# Replacements in a nanobody against a cupin

The target was a cupin from Gammaproteobacteria.

Target sequence: MTSRHFSESAVVFKPDMACDVVPLTPELYQHLDERYDQFHRHALIALHNFTADWSTWEIHPHGDEMVFLVSGEIEFLLNTADGVETVLLNSSGSYVIVPKNTWHTARVKHAASCLFMTPGEGTLNADSPAG

Starting nanobody, numbered sequentially rather than by an antibody scheme: QVQLVESGGGLVQAGGSLRLSCAASGRLSNLLFWGWFRQAPGKERDIVAAIFWDGGEKYYADSVKGRFTISRDNAKNTVYLQMNSLKPEDTAVYYCNAADPHSSSVRFRMSWGQGTQVTVSS

Structure prediction before any mutation:
């Protein structure tokens, strides 16, 4: 066994709680959904870096997403029944749980590095929340 | 919301060279990589080369290493693929691609150009 780094690989958690280390290559993203049964009961753990606002809203209909701040600052906007809720992450180690079936997006003034645990089944993107 | 326009394809004899260009417009921040895929008739789209946004690391498929060079010009928002020592096996439609990792596991935004045909005659 050797240590690994999220700049080089991601992790897929499978329904039986086993995990695969998957190298970050352009080929990976082309085949990920196919390889892992359209992500039925799977989760992807991946590090992402941002230097600007997200261009779209996103929704995960079948599970909660955890977003963990590694460094920097990021503001999540969650479209809830009571209106858009804002959650600021600005301290390394802070995190937010995005509930399933919740449209969300992010604002980034300078930079943020975040680790995501994403339930990928049925994920959609849109220019605005549909409700 | 990235729009990509390819150019530079054409017909060339084996051993020749072509330079593909891909001009980008719209939002380019938060990209994972920017590069080129190709699709031969009856085949799946396959990666050719990419530049990773963080650090500018370059990736090449084994079939093109030493023959193809990817580069970018930030002032023009353009990525280039210099293709040297072309072989008939390089014949394909070449697609520019930009990947936005937008936290989605398998549905992050992939922007594709319309494709440009490269034909290498023997």
């Amino acid at each position: 066994m050797t240590s690994r780094h999220f700049s080089e690989s991601a992790v897929v958690f499978k329904p039986d709680m086993a995990c695969d280390v998957v190298p970050l290559t352009p080929e990976l993203y082309q085949h990920l959904d196919e390889r892992y049964d359209q992500f039925h009961r799977h989760a992807l753990i991946a590090l992402h870096n941002f230097t600007a606002d997200w261009s779209t809203w996103e929704i995960h209909p079948h599970g909660d997403e955890m977003v963990f701040l590694v460094s920097g600052e990021i503001e999540f906007l969650l479209n809830t029944a009571d209106g858009v809720e804002t959650v600021l992450l600005n301290s390394s180690g802070s995190y937010v749980i995005v509930p399933k079936n919740t449209w969300h997006t992010a604002r980034v003034k300078h930079a943020a590095s975040c680790l995501f645990m994403t339930p990928g089944e049925g994920t959609l993107n849109a220019d605005s929340p549909a409700g | 919301q990235v729009q990509l326009v390819e150019s530079g394809g054409g017909l060339v004899q084996a051993g020749g060279s072509l330079r593909l260009s891909c001009a980008a417009s719209g939002r380019l921040s938060n990209l994972l990589f920017w590069g080129w895929f190709r699709q031969a008739p009856g085949k799946e789209r396959d990666i050719v080369a990419a530049i990773f946004w963080d650090g500018g690391e370059k990736y090449y498929a084994d079939s093109v290493k030493g023959r193809f060079t990817i580069s970018r010009d930030n002032a023009k928002n353009t990525v280039y693929l210099q293709m040297n020592s072309l072989k008939p096996e390089d014949t394909a439609v070449y697609y520019c691609n930009a990947a936005d990792p937008h936290s989605s596991s398998v549905r992050f935004r992939m922007s594709w150009g319309q494709g440009t045909q490269v034909t290498v005659s023997s």

All structures and binding changes were computational predictions, not measurements.

## 1. N30D+D54G

Nanobody N30, in CDR1, hydrogen-bonded to the backbone of target T51 and A52, while D54, in CDR2, bonded to target N49. N30D+D54G was expected to weaken the complex, so the starting sequence remained the template. No reliable pose emerged to explain why.

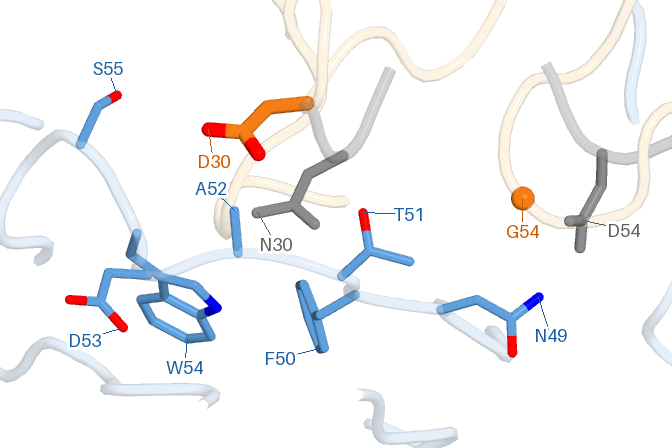
N30D+D54G beside target N49, T51 and A52, with old side chains gray, new ones orange and target residues blue. Each close-up shows one of several predicted models, with close polar atoms joined by dashes; a bond that most other predictions lack is treated as absent in the text.

## 2. H102L+S103G+F108L

In CDR3, H102 contacted target W54 and T56, S103 contacted target W54, E58 and F116, and F108 lay against target Y29. For H102L+S103G+F108L, the predicted verdict was strongly favorable, and this variant became the template.

L102 formed a backbone hydrogen bond to target N125, G103 made only glancing contacts, and L108 stayed against target Y29. Glycine may have relieved crowding, although no replacement was tested alone.

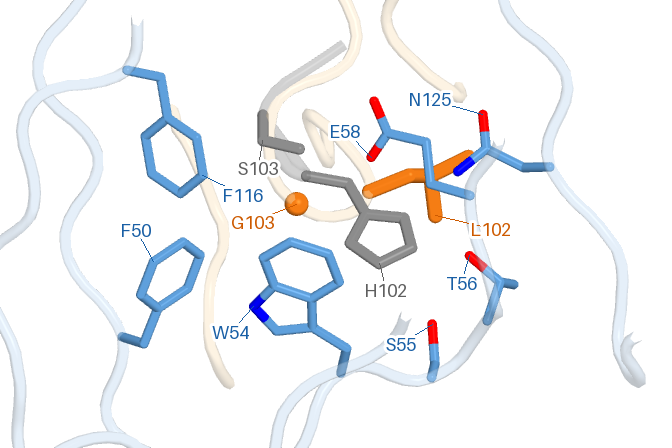
H102L+S103G near target W54, T56, E58 and N125.

## 3. D54A+G103V+S104D

D54 hydrogen-bonded to target N49, G103 grazed target W54, and S104 bonded to target E58 and E65. Their replacements strongly disfavored predicted binding.

A54 lost its hydrogen bond, V103 pressed against target W54, E58 and F116, and D104 sat near target E58. Crowding and repulsion between carboxylates were both plausible costs.

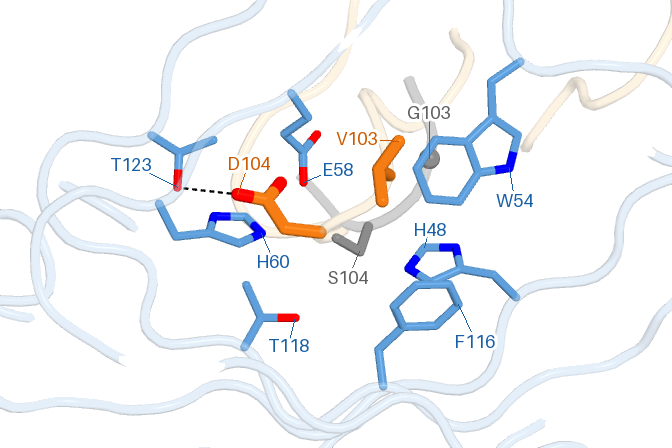
S104D+G103V among target W54, E58, H60 and F116.

## 4. A50Q+L102I

A50, in CDR2, scarcely reached target P26, while L102 engaged target N125. A50Q+L102I was expected to weaken the complex greatly. The nanobody could not be placed confidently, leaving the cause unresolved.

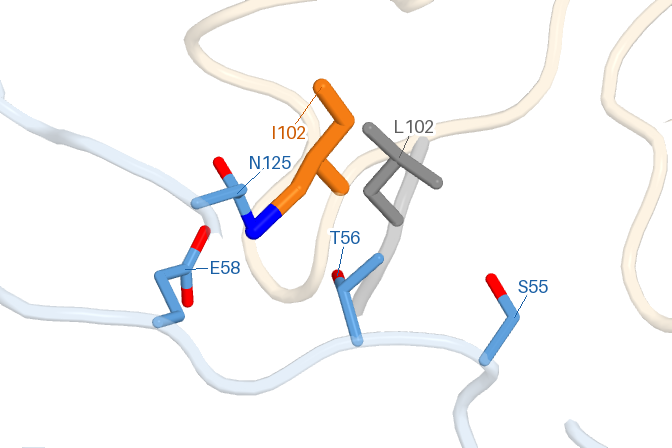
L102I near target T56 and N125.

## 5. D54Y+R107H

D54 bonded to target N49, and R107, in CDR3, formed a salt bridge with target D33. Looking at D54Y+R107H, the computed verdict was neutral, and the template was retained.

Y54 rested against target N49, and H107 hydrogen-bonded to target D33. Keeping both partners may have offset the lost interactions.

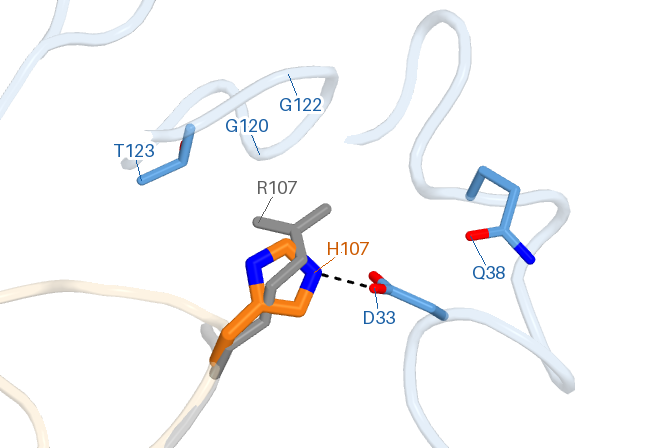
R107H near target D33 and G120.

## 6. L32F+F33W+L108I

L32 and L108 touched target Y29, and F33 touched target P26. These replacements within the binding region disfavored modelled binding.

The larger CDR1 rings reached target L24, and I108 kept its partner, but nanobody N30 lost its bonds to the target backbone. Extra bulk may have displaced CDR1.

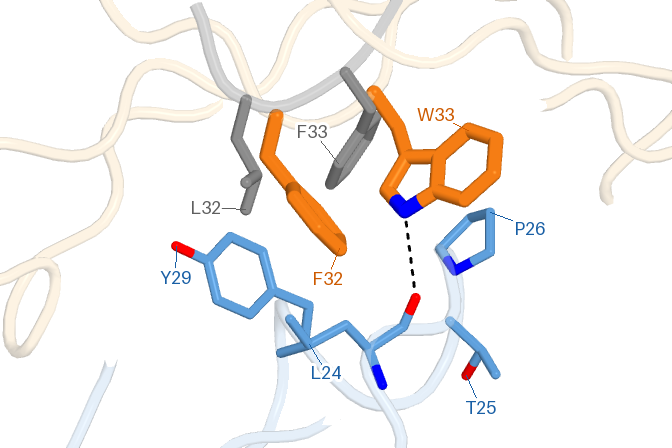
F33W+L32F beside target L24, P26 and Y29.

## 7. F52R+D100G+G103D

F52, in CDR2, covered target L24 and P26, while D100 brushed target S55 and G103 brushed target E58. The variant was expected to weaken the complex substantially.

R52 traded nonpolar packing for a bond to the backbone of target S7, G100 had no lasting contact, and D103 brought negative charge near target E58. Lost packing and repulsion could each have contributed.

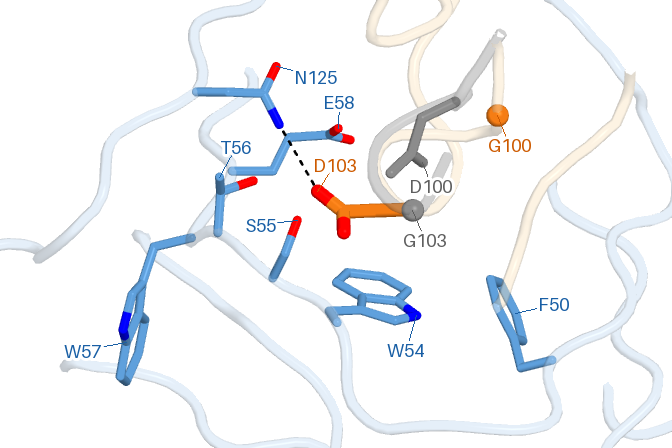
G103D+D100G near target W54, S55 and E58.

## 8. L32V+S104G+R109P

L32 lay against target Y29, S104 bonded to target E58 and E65, and R109 skimmed target T56. The predicted verdict on replacing them was strongly unfavorable.

V32 hardly reached target Y29, G104 bonded to target T118 instead of the glutamates, and P109 made no consistent contact. Losing the serine hydroxyl was a plausible cost, though proline might also have distorted CDR3.

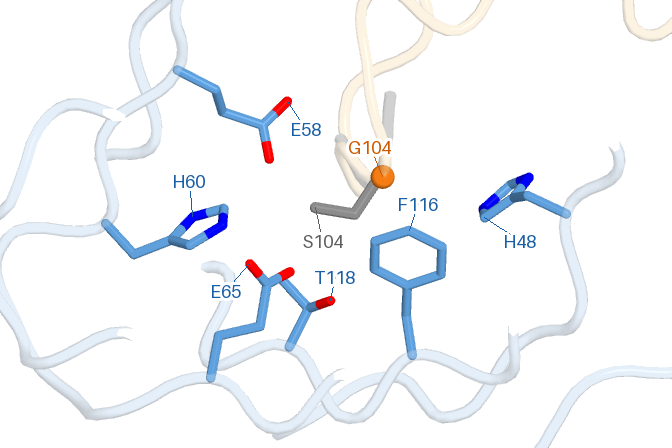
S104G among target E58, E65 and T118.

## 9. F33Y+R107V

F33 rested on target P26, and R107 paired with target D33. F33Y+R107V had a neutral influence on predicted binding and was not carried forward.

Y33 kept its packing and added a hydrogen bond to target Q30, while V107 touched target T123. These gains may have balanced the lost salt bridge.

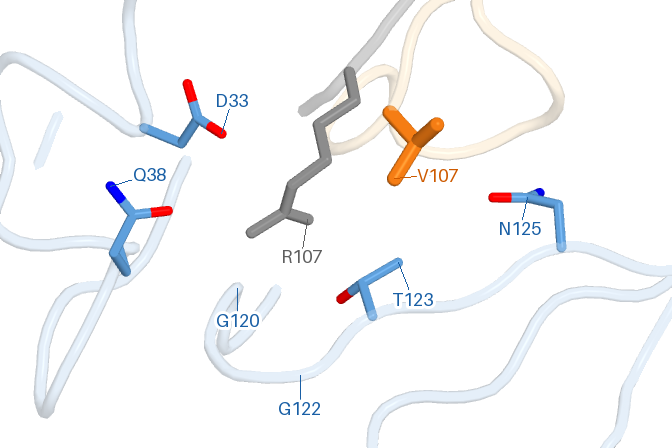
R107V near target D33 and T123.

## 10. Y59H+L108R

Y59, in CDR2, contacted target T25, P26 and E27, and L108 touched target Y29. This pair was expected to leave the complex about as stable, so the template stood.

H59 preserved those contacts, and R108 lay along target Y29 and L32. Arginine's long aliphatic stem probably stood in for leucine.

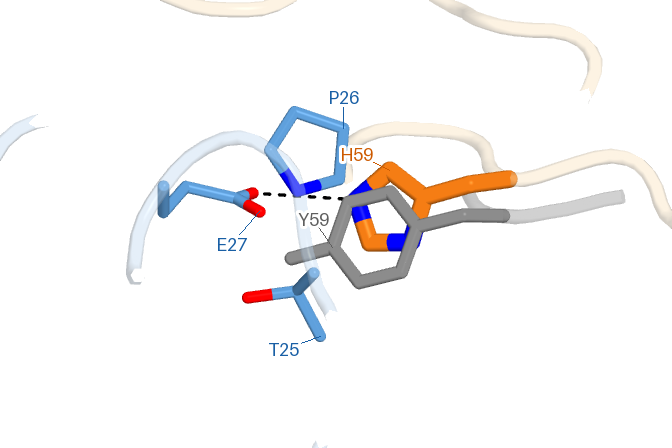
Y59H beside target T25, P26 and E27.

## 11. F33L+G103Y+R109Y

F33 covered target P26, G103 lay at the edge of target F50 and W54, and R109 grazed target T56. Here the computed verdict was strongly unfavorable.

No dependable pose was obtained. Tyrosine may have been too large for position 103, but there were no contacts to confirm this.

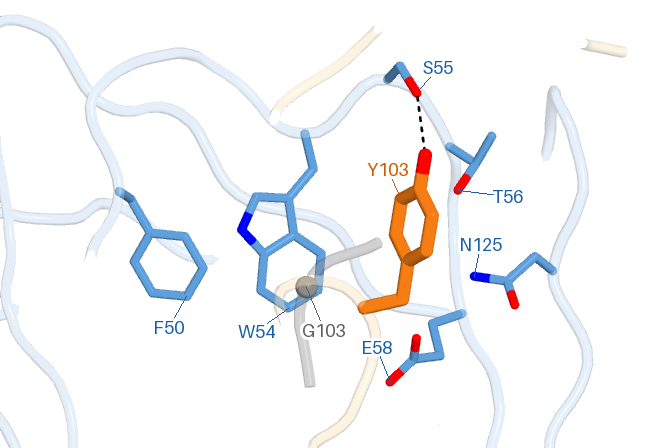
G103Y near target F50, W54 and E58.

## 12. F52D+P101A+L102P

F52 contacted target L24 and P26, P101 target H48, and L102 target N125. Together, the replacements disfavored predicted binding.

D52 disengaged, A101 only brushed target H48, and P102 touched target W54 and N125 without the backbone hydrogen bond. Proline lacks an amide hydrogen, which might explain that loss, and reduced packing at 52 and 101 probably added to the cost.

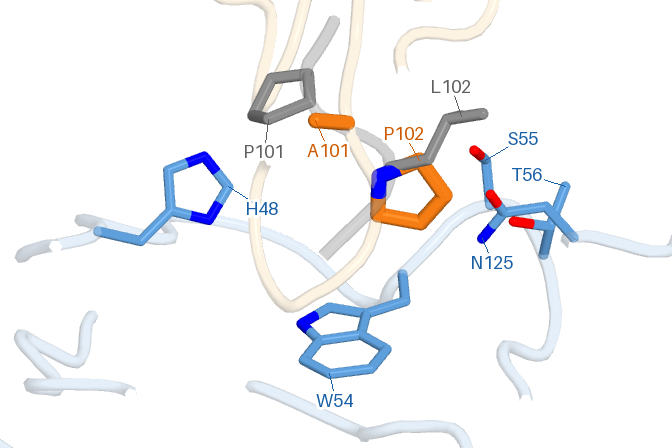
L102P+P101A near target H48, W54 and N125.

## 13. L102I+S104T

L102 bonded through its backbone to target N125, and S104 engaged target E58 and E65. L102I+S104T was expected to weaken the complex.

Both positions lost their backbone hydrogen bonds, and T104 kept a side-chain bond to target E58 but not E65. Isoleucine and threonine branch next to the backbone, so these seemingly conservative replacements may have strained the loop.

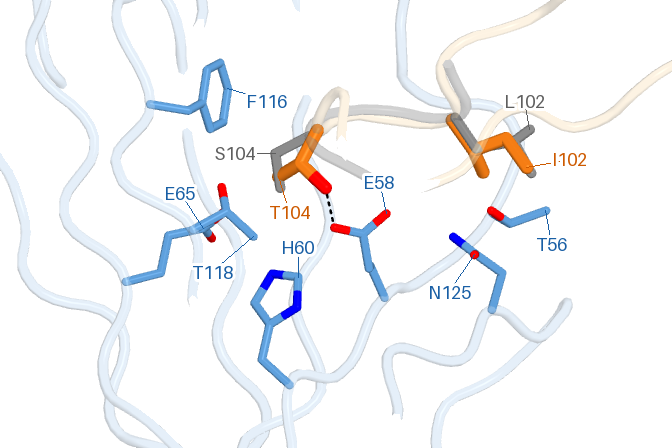
S104T+L102I among target E58, E65 and N125.

## 14. L102Q+V106T

L102 engaged target N125, while V106 nestled against target L44 and G120. Looking at this pair, the predicted verdict was neutral, and the template was kept.

Q102 preserved the backbone bond, and T106 touched target F39 and L44. Backbone geometry seemed to matter more than hydrophobicity at 102.

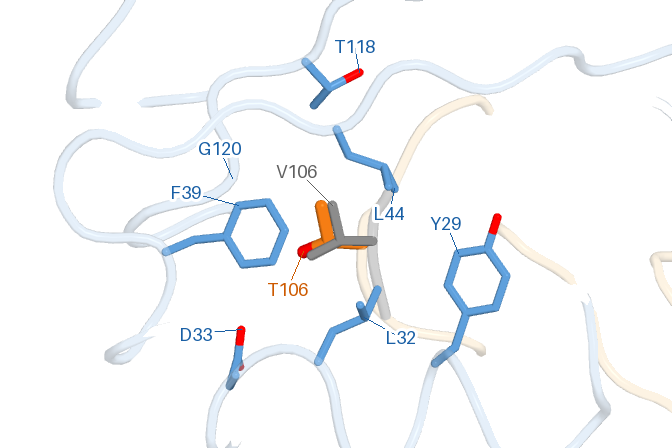
V106T near target F39, L44 and G120.

## 15. N30I+E57R+V106L

N30 bonded to the backbone of target T51, A52 and D53. E57, in CDR2, sat near the similarly charged target E8, and V106 touched target L44 and G120. The combined replacements disfavored modelled binding.

R57 contacted target E8 and L24, and L106 additionally reached target L32 and F39. However, I30 could not reproduce asparagine's hydrogen bonds, a loss that may have outweighed these gains.

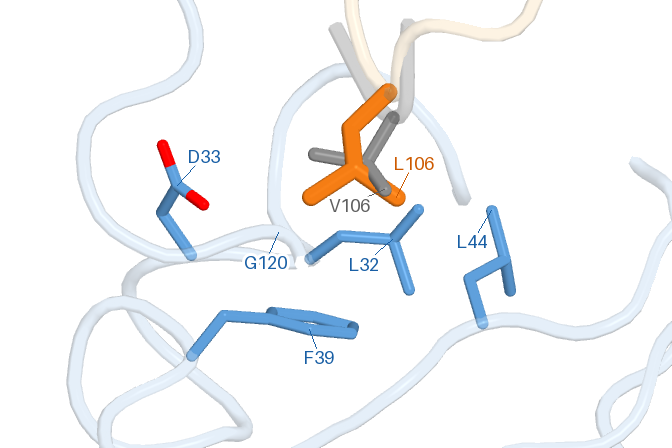
V106L among target L32, F39 and L44.

## 16. G55N+E57R

G55 had no stable target contact, and E57 still faced target E8. G55N+E57R was expected to strengthen the complex, and it became the template.

N55 merely grazed target S7, while R57 lay against target E8 and hydrogen-bonded to the backbone of target L24. Relief of charge repulsion was a likely reason, though N55 could have contributed. In variant 15, the accompanying replacements may have masked a benefit from R57.

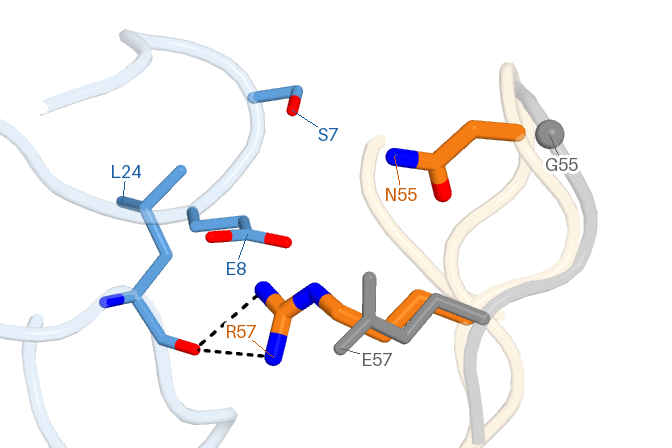
E57R+G55N beside target S7, E8 and L24.

## 17. N30L+G103F+L108W

In the new template, N30 bonded to the backbone of target T51 and A52, G103 skimmed target W54 and its neighbors, and L108 touched target Y29. The predicted verdict on this variant was strongly unfavorable.

L30 lost the hydrogen bonds, F103 made little contact, and W108 stayed against target Y29. Nanobody P101 also lost its packing against target H48, suggesting that CDR3 had shifted.

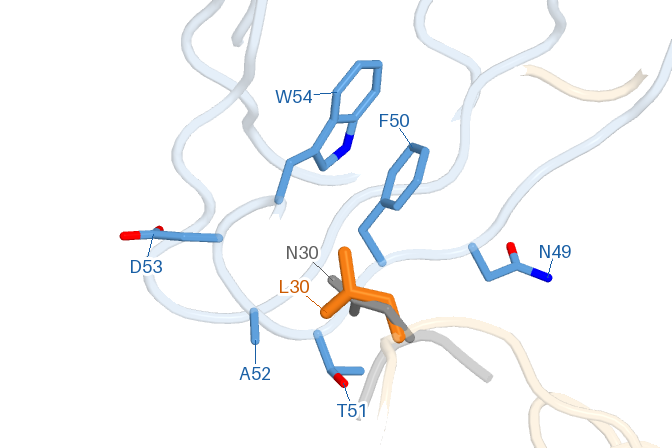
N30L near target F50, T51 and A52.

## What this target wants from a binder

Variant 16 was the best design, carrying G55N+E57R+H102L+S103G+F108L. Its interface was confidently modelled, and its predicted binding was far better than the starting nanobody's.

Final sequence: QVQLVESGGGLVQAGGSLRLSCAASGRLSNLLFWGWFRQAPGKERDIVAAIFWDNGRKYYADSVKGRFTISRDNAKNTVYLQMNSLKPEDTAVYYCNAADPLGSSVRLRMSWGQGTQVTVSS

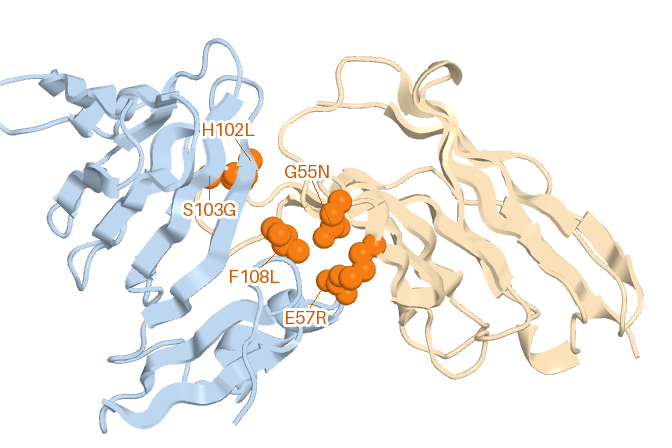
The final complex, with the target pale blue, the nanobody pale orange and side chains differing from the start as orange spheres.

Because replacements always came in groups, the preferences at single positions remained inferences. In CDR3, the predictions favored glycine at 103, serine at 104 facing target E58, and leucine or glutamine at 102 to preserve the backbone bond to target N125. Positions 106 to 108 tolerated more varied chemistry.

In CDR1 and CDR2, they favored asparagine at 30 for bonding to the target backbone, leucine at 32 against target Y29, and aromatic rings at 33, 52 and 59 around target P26. Near target E8, they preferred arginine to glutamate at 57, together with asparagine at 55.

The predictions disfavored variants with a side chain at 103, acidic residues near target E58, branching close to the backbone at 102 or 104, charge at 52, or loss of the hydrogen bonds made by nanobody N30.